Client: What surface of the target does this antibody Fv cover? The target is the BMC domain of PduT, a bacterial microcompartment shell protein from Citrobacter freundii.

Target sequence: AIGILELTSIAKGMEAGDAMLKSANVNLLVSKTICPGKFLLMLGGDVGAVQQAIATGTSLAGDMLVDSLVLPNIHASVLPAIS

Starting design: VH: EVQLVQSGAEVKKPGSSVKVSCKASGYDFDLEIIHWVRQAPGQGLEWIGEIFDFLGAINYNQKFKDRATLTVDKSTSTAYMELSSLRSEDTAVYYCARMPVFYSSNGQKGIWGQGTLVTVSS VL: DIQMTQSPSSVSASVGDRVTITCKASQGVINFFAWYQQKPGKSPKLLIYAAGNLQSGVPSRFSDSGSGTDFTLTISSLQPEDFATYFCQQYYSLPYTFGGGTKVEIK

In silico complex, binder last:
């Protein structure tokens, strides 16, 4: 499974990323700025772990959340083109 | 408000192709996943495919793999579905949609276009 | 593919009635599950997503229960605007699949 979180704050994104890694057994795949003022986090792991992590990050993002999503059908190894 | 606005109804002959457009209006569609679904008259819903342009991922229902083509023009925020080798059984309303795959967004889960009727008749 | 078996195919009910619609998935979908309402000539409207989460603007008389394979939509007190066709959907595994629909009619 893949989880994706996009925010309008780099600092909040770093805080959310740290909390997500601490809350669930997930691997951080992407942590970077993607546009002026936007920050992207992408996680891989089992569906339950990714759901837990994304729920945590979504809550912490608050008003700075752009989007969050969980793709249960995509394996992290299928996405080498992102890195 | 975010909306998905589709192109108008089309009447096509068997063996031809149709290209349906789906224009997204609103802001912050960096992680757009556009799904295409059809509904034949009096029938249920059938998933055609999805395009996740940010990841470069395109997935087709195997039923449509050889005939359907999904594309996105990011400069105009418009998605396209082209269906080739049309048959009378392809007569349906075609929808573009944001599926409820998002855990949270700025309130825009489950948004569907208004539908495009495609009629295939000789 | 995950087959979604929805029942009943139609129900005739009166305003104020409790209406229950069931949906069974051929494989577990966890909570990647949704309910839609569709009125004639209109596109589907999302009611419930991620199993149990009511979409903004949807009246509280709509609820669902279940997880994994067996899901139930309940309309606790049917209103005139609720006469429509209802679809379940799984979004756990590609291809995404829908139930066959349940038409709710006044009578």
């Amino acid at each position: 499974a893949i989880g994706i979180l996009e925010l309008t704050s780099i600092a909040k994104g770093m805080e959310a990323g740290d909390a997500m890694l601490k809350s669930a057994n997930v691997n951080l795949l992407v942590s970077k700025t993607i546009c002026p003022g936007k920050f992207l986090l992408m996680l891989g792991g089992d569906v339950g772990a990714v759901q837990q992590a994304i729920a945590t990050g979504t809550s912490l993002a608050g008003d700075m959340l752009v989007d969050s999503l969980v793709l249960p059908n995509i394996h992290a190894s299928v996405l080498p083109a992102i890195s | 408000e975010v909306q998905l606005v589709q192109s108008g109804a089309e009447v096509k002959k068997p063996g031809s192709s149709v290209k349906v457009s789906c224009k997204a209006s609103g802001y912050d569609f960096d992680l757009e996943i556009i799904h295409w679904v059809r509904q034949a008259p009096g029938q249920g819903l059938e998933w055609i495919g999805e395009i996740f342009d940010f990841l470069g991922a395109i997935n087709y229902n195997q039923k449509f793999k050889d005939r359907a083509t999904l594309t996105v023009d990011k400069s105009t925020s418009t998605a396209y579905m082209e269906l080739s080798s049309l048959r009378s059984e392809d007569t349906a309303v075609y929808y573009c949609a944001r599926m409820p795959v998002f855990y949270s967004s700025n309130g825009q889960k489950g948004i569907w276009g208004q539908g495009t009727l495609v009629t295939v008749s000789s | 593919d995950i087959q979604m078996t929805q029942s009943p195919s139609s129900v005739s009910a009166s305003v104020g009635d409790r209406v229950t619609i069931t949906c069974k998935a051929s494989q577990g979908v966890i909570n990647f599950f949704a309910w839609y309402q569709q009125k004639p000539g209109k596109s589907p409207k999302l009611l419930i997503y991620a199993a149990g989460n009511l979409q903004s603007g949807v009246p509280s008389r709509f609820s669902d229960s279940g997880s994994g394979t067996d899901f139930t939509l309940t309309i606790s007190s049917l209103q005139p605007e609720d006469f429509a066709t209802y679809f379940c959907q799984q979004y756990y595994s590609l291809p995404y699949t829908f139930g066959g629909g349940t038409k709710v009619e006044i009578k």

Consultant: It covers a largely hydrophobic patch of strands and neighboring helices. The target's strands present I4, L40, L69, V70 and L71, along with charged E6, K38 and D67, while a helix adds V47 and Q51 and a loop adds P72 and N73. All structures and effects on binding here are computed, with no experiment behind them. Binder residues carry VH or VL and are numbered sequentially along each chain; unprefixed residues are the target's.

Client: What does VH V101R do?

Consultant: By the model, it leaves the chance of binding about the same. In CDR-H3, valine only grazes L69 and V70, whereas arginine rests against D67 and L69 and forms a salt bridge with D67. The bridge from VH D30 to K38 disappears, possibly offsetting that gain. The starting sequence remains the working design.

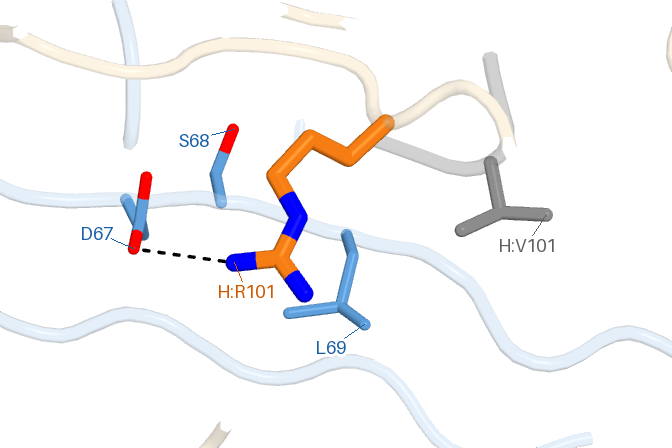
VH V101R, with the old side chain gray, the new one orange, and target D67, S68 and L69 blue. Throughout, dashed lines are the polar contacts of just the one model drawn; the description keeps to bonds found in a majority of the models.

Client: And VL L94H?

Consultant: Binding is predicted to be about as likely as before. Histidine keeps this CDR-L3 position against N73 and adds a hydrogen bond to it, but VH D28 and VH D30 both lose their salt bridges to K38. Leucine stays.

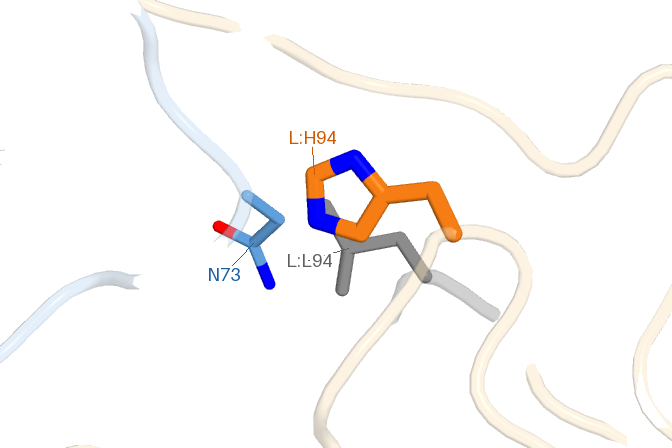
VL L94H beside target N73.

Client: What about VH V101A with VL F32Y/Y91I?

Consultant: That mutant is far less likely to bind, by the model. The new CDR-L1 tyrosine keeps phenylalanine's contacts and hydrogen-bonds to Q51, while the other two positions hardly reach the target before or after. Elsewhere, VH L31 leaves L40, VH F52 leaves L71 and VH D28 loses its bridge to K38. No single mutation can be blamed.

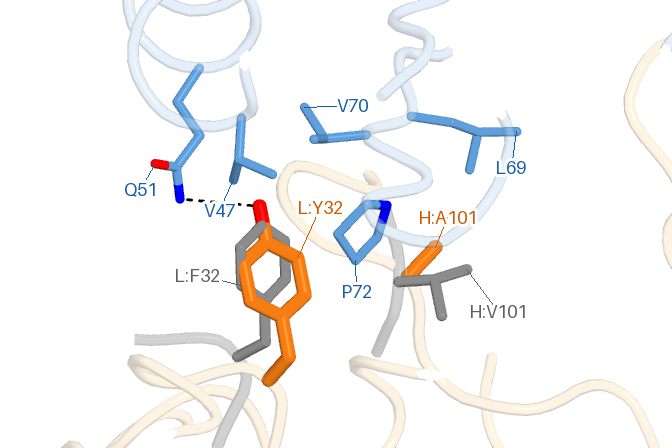
VL F32Y and VH V101A with target V47, Q51, L69, V70 and P72.

Client: How does VH F102L fare?

Consultant: The model makes it less likely to bind. Phenylalanine in CDR-H3 lies against D67 and L69; leucine meets Q51 and V70 instead. Neighboring VH Y103 loses its backbone hydrogen bond with S68, so the loop may sit less well along the target's strand.

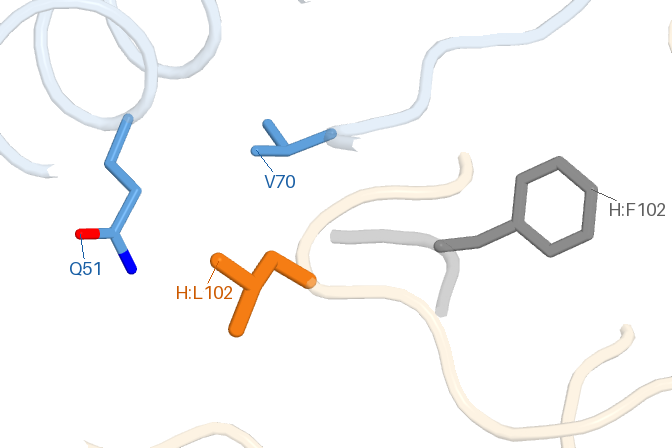
VH F102L near target Q51 and V70, with the old binder laid onto the new pose.

Client: And VH F102N?

Consultant: This mutant is more likely to bind, by the model, and becomes the working design. Asparagine trades the ring's contacts with D67 and L69 for a hydrogen bond to Q51 and a backbone-to-backbone bond with V70. The backbone pairing of VH Y103 with S68 goes here too, as does the VH R98 salt bridge to D67. The new bonds plausibly compensate in a way that leucine's packing does not.

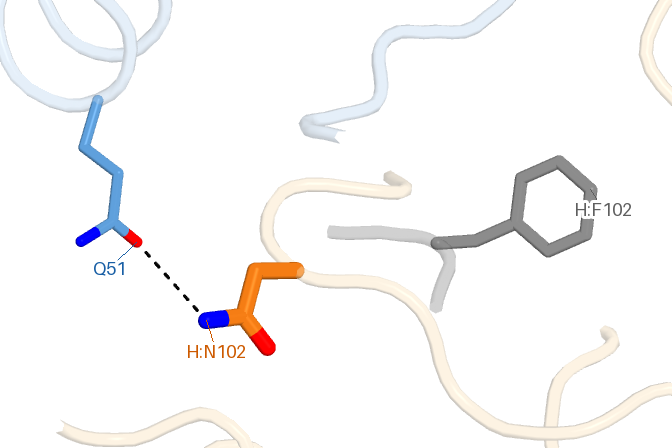
VH F102N near target Q51, with the old binder laid onto the new pose.

Client: What comes of VH F54Y?

Consultant: Binding becomes less likely in the prediction. This CDR-H2 ring keeps its contact with L40 and now reaches M42. However, the backbone bonds from VH N102 to V70 and from VH S104 to S68 vanish, which may outweigh the extra packing.

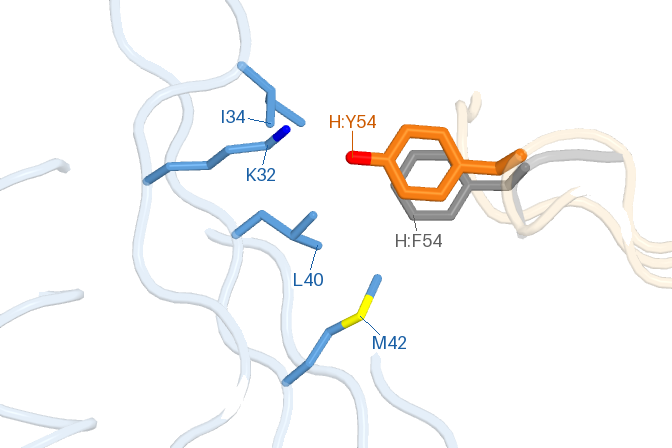
VH F54Y among target K32, I34, L40 and M42.

Client: Suppose we combine VH F54E/S105R with VL I30M?

Consultant: The model finds that combination much less likely to bind. Glutamate gives up phenylalanine's hold on L40 and finds no lasting partner. Arginine keeps serine's contacts with L65 and D67, and methionine touches V47 as isoleucine does. A charge facing hydrophobic L40 is a reasonable suspect, though its effect is not isolated.

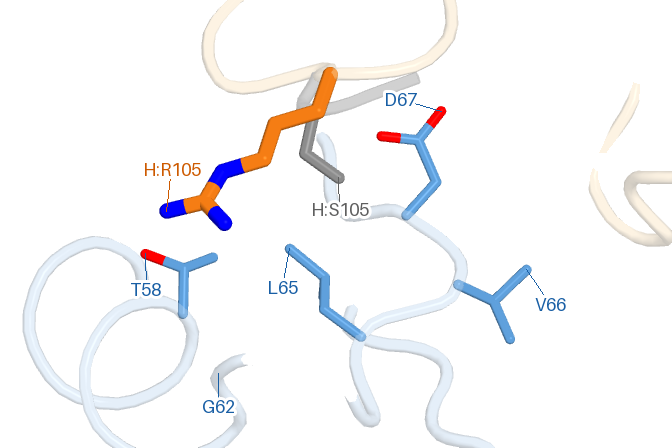
VH S105R with target T58, G62, L65, V66 and D67.

Client: What does VH V101W give?

Consultant: A design less likely to bind, by the model. Valine now rests on L69, and tryptophan extends that to V70 and L71. Next door, however, VH N102 loses both its hydrogen bonds, suggesting that the indole ring fits at its neighbor's expense.

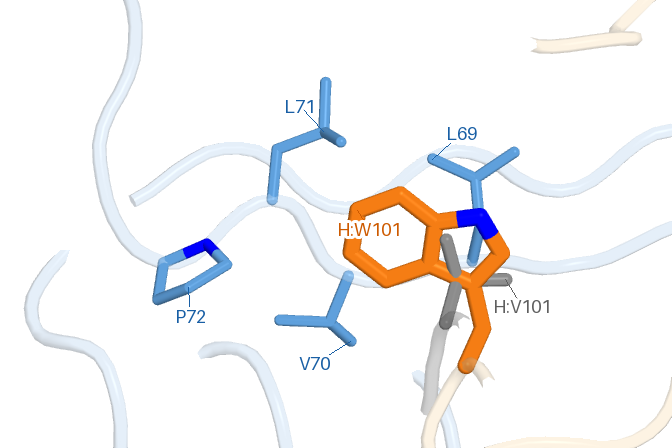
VH V101W against target L69, V70, L71 and P72.

Client: How about VH L55F with VL F32M/L94H?

Consultant: The predicted likelihood of binding falls sharply. VL F32 spans V47, Q51, V70 and P72, of which methionine keeps only P72. The new CDR-H2 phenylalanine exchanges L79 and I82 for M42, V78 and A81, and histidine meets H75 instead of N73. Hydrophobic contacts with I4, L40 and L71 are also lost, so the harm may have several sources.

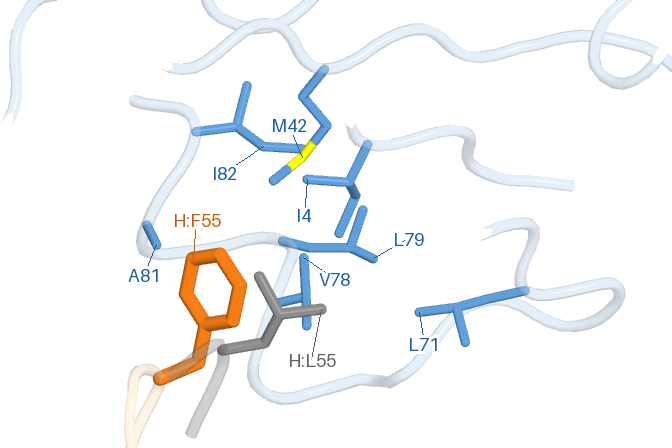
VH L55F among target I4, M42, L71, V78, L79, A81 and I82.

Client: And VH S104Y with VL F32T/L94Y?

Consultant: It is less likely to bind, according to the model, and the pose shifts. VH S104 trades hydrogen bonds with D67 and S68 for a tyrosine resting on L69. Threonine holds none of the contacts of VL F32, while VL Y94 stays against N73. Either loss could matter, but this mutant cannot separate them.

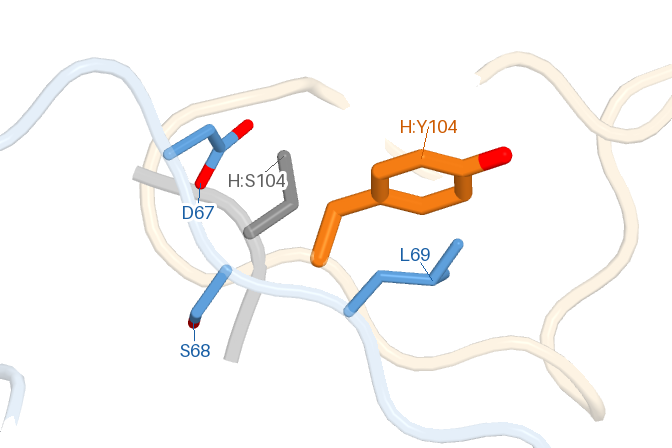
VH S104Y beside target D67, S68 and L69.

Client: What happens with VL I30L?

Consultant: The modelled chance of binding hardly moves, and isoleucine stays. Both side chains lie against V47, as expected for such similar hydrophobic residues. VH N102 loses its bond to Q51, which suggests that this bond alone is not decisive.

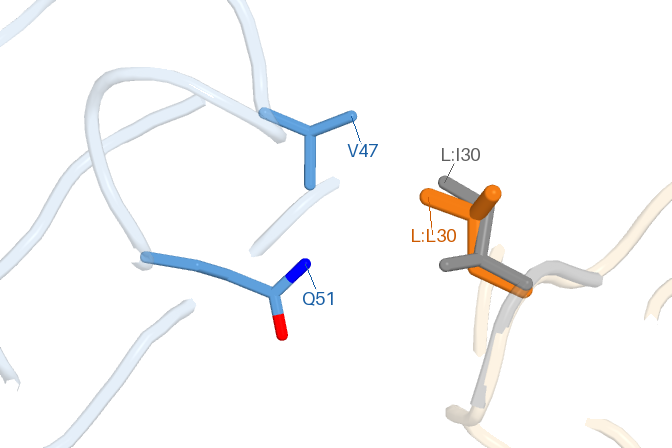
VL I30L near target V47 and Q51.

Client: What about VH Y103F?

Consultant: It is slightly more likely to bind, by the model, and joins VH F102N in the working design. Either ring sits against Q51, I54, A55 and V70 while a backbone hydrogen bond holds S68. Phenylalanine also packs against S68, and dropping the hydroxyl may suit this mostly nonpolar spot a little better.

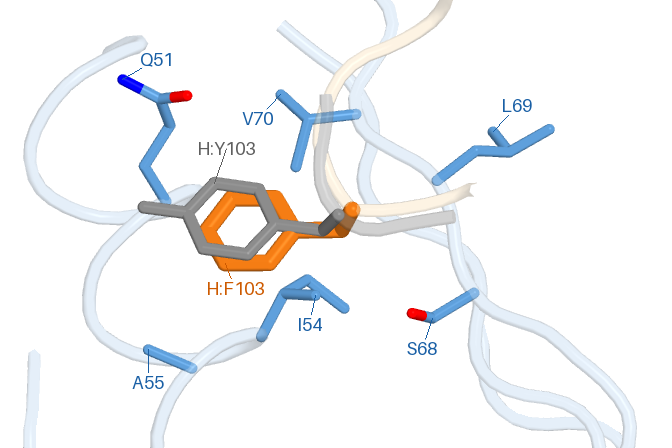
VH Y103F with target Q51, I54, A55, S68, L69 and V70.

Client: How does VL Y92S turn out?

Consultant: The prediction is that binding becomes less likely. The CDR-L3 tyrosine covers V47 and P72, whereas serine merely brushes P72 and N73. New hydrogen bonds from VH N106 to V66 and D67 apparently do not make up for the missing ring.

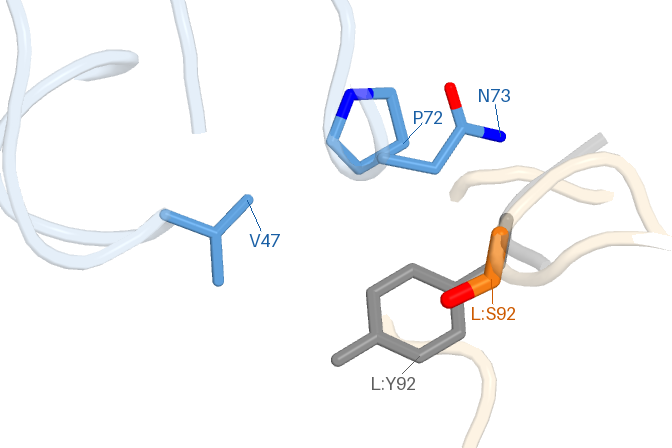
VL Y92S near target V47, P72 and N73.

Client: And VH F29G/D30E/V101Y?

Consultant: The model rates it about equally likely to bind, so it is not carried forward. In CDR-H1, glycine only skims the target, as phenylalanine does. Glutamate loses aspartate's salt bridge to K38 but avoids its close like-charge approach to E6, gaining a backbone bond to E6 and contact with I34. Tyrosine rests on L69 like valine. Gains and losses may cancel.

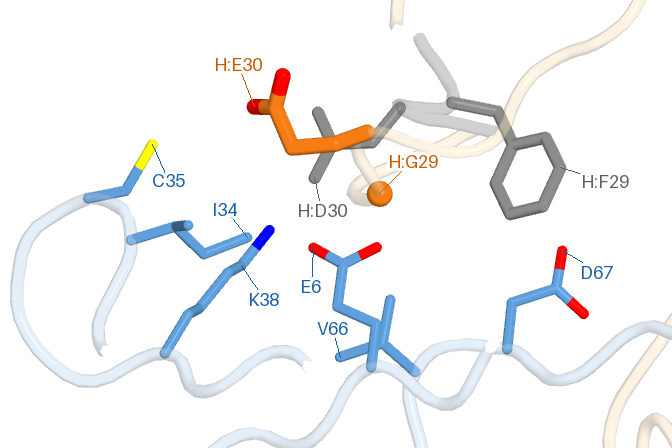
VH F29G/D30E with target E6, I34, C35, K38, V66 and D67.

Client: What does VH F29G/A57L/F103Y do?

Consultant: It makes binding slightly more likely, by the model, and becomes the working design. Leucine in CDR-H2 reaches I74, where alanine has no lasting contact. Glycine again scarcely meets the target, and the restored tyrosine gives up the packing against S68. VH Y27 gains a hydrogen bond to D67, and VH D30 a backbone bond to E6. The I74 contact may help, but no mutation can take the credit alone.

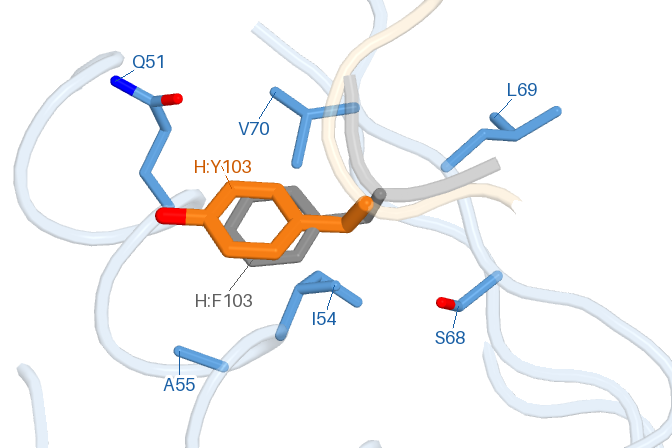
VH F103Y with target Q51, I54, A55, S68, L69 and V70.

Client: How about VH V101L?

Consultant: Binding is predicted to be neither clearly more nor less likely, so valine stays. Leucine replaces firm contact with L69 by glancing ones from S68 to P72. VH N102 loses its bonds to Q51 and V70 but finds one to D67, perhaps compensating.

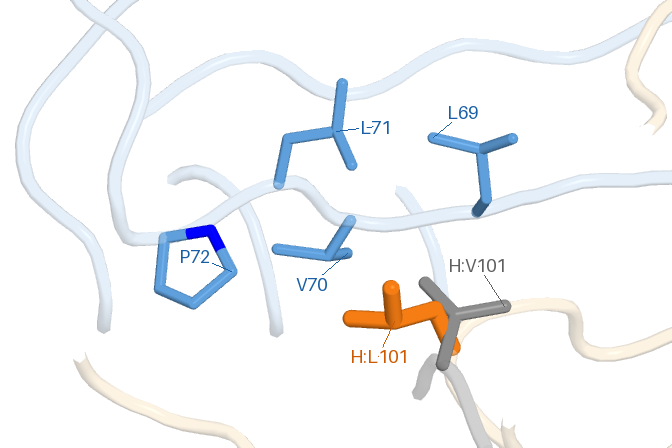
VH V101L against target L69, V70, L71 and P72.

Client: And VH L31M/F54I with VL Y96N?

Consultant: That mutant comes out less likely to bind in the model. Methionine keeps leucine's contacts with I4, D67 and L69 and adds L40 and S68. Isoleucine, though, scarcely reaches L40, and asparagine loses the tyrosine's hydrogen bond to N73. CDR-L1 contacts with V47 and Q51 also go, so the cause may be shared.

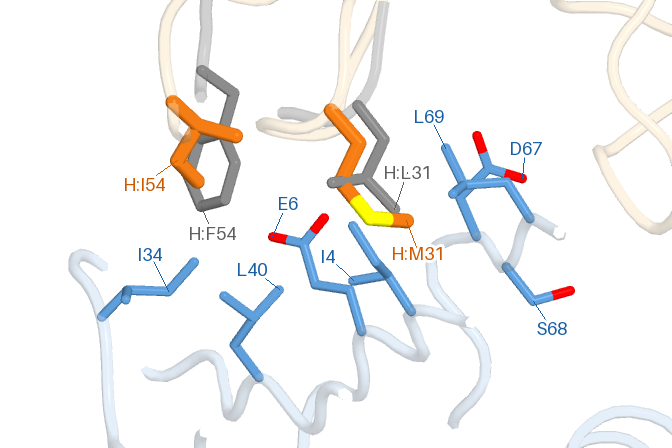
VH L31M/F54I with target I4, E6, I34, L40, D67, S68 and L69.

Client: Which design is best overall?

Consultant: The one carrying VH F29G/A57L/F102N, with VH Y103 restored and VL unchanged. By the model, it is far more likely to bind than the start, and its interface is predicted with confidence.

Final design: VH: EVQLVQSGAEVKKPGSSVKVSCKASGYDGDLEIIHWVRQAPGQGLEWIGEIFDFLGLINYNQKFKDRATLTVDKSTSTAYMELSSLRSEDTAVYYCARMPVNYSSNGQKGIWGQGTLVTVSS VL: DIQMTQSPSSVSASVGDRVTITCKASQGVINFFAWYQQKPGKSPKLLIYAAGNLQSGVPSRFSDSGSGTDFTLTISSLQPEDFATYFCQQYYSLPYTFGGGTKVEIK

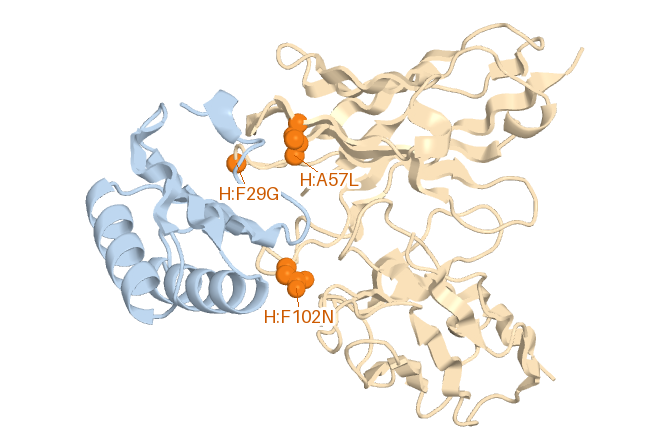
The final complex, with the target pale blue, the binder pale orange and side chains that differ from the start as orange spheres.

Client: So what does this target want from a binder?

Consultant: The predictions favor a CDR-H3 that hydrogen-bonds along the strand from D67 to V70, using small polar residues at VH N102 and VH S104. Between them, VH Y103 lays an aromatic ring against the helix, with phenylalanine slightly preferred when compared alone.

Around that loop, they favor hydrophobic cover: VH L31, VH I33 and VH F52 over I4, L69 and L71, VH F54 on L40, VH L55 on L79 and possibly VH L57 on I74. A ring is preferred at VL Y92 against P72, and probably at VL F32, although that evidence comes only from combined mutations.

They argue against leucine replacing VH F102, tryptophan at VH V101, serine at VL Y92 and tyrosine at VH F54, and less certainly against a charge facing L40. Added contacts alone bring no reliable predicted gain, especially when CDR-H3 loses backbone hydrogen bonds in exchange.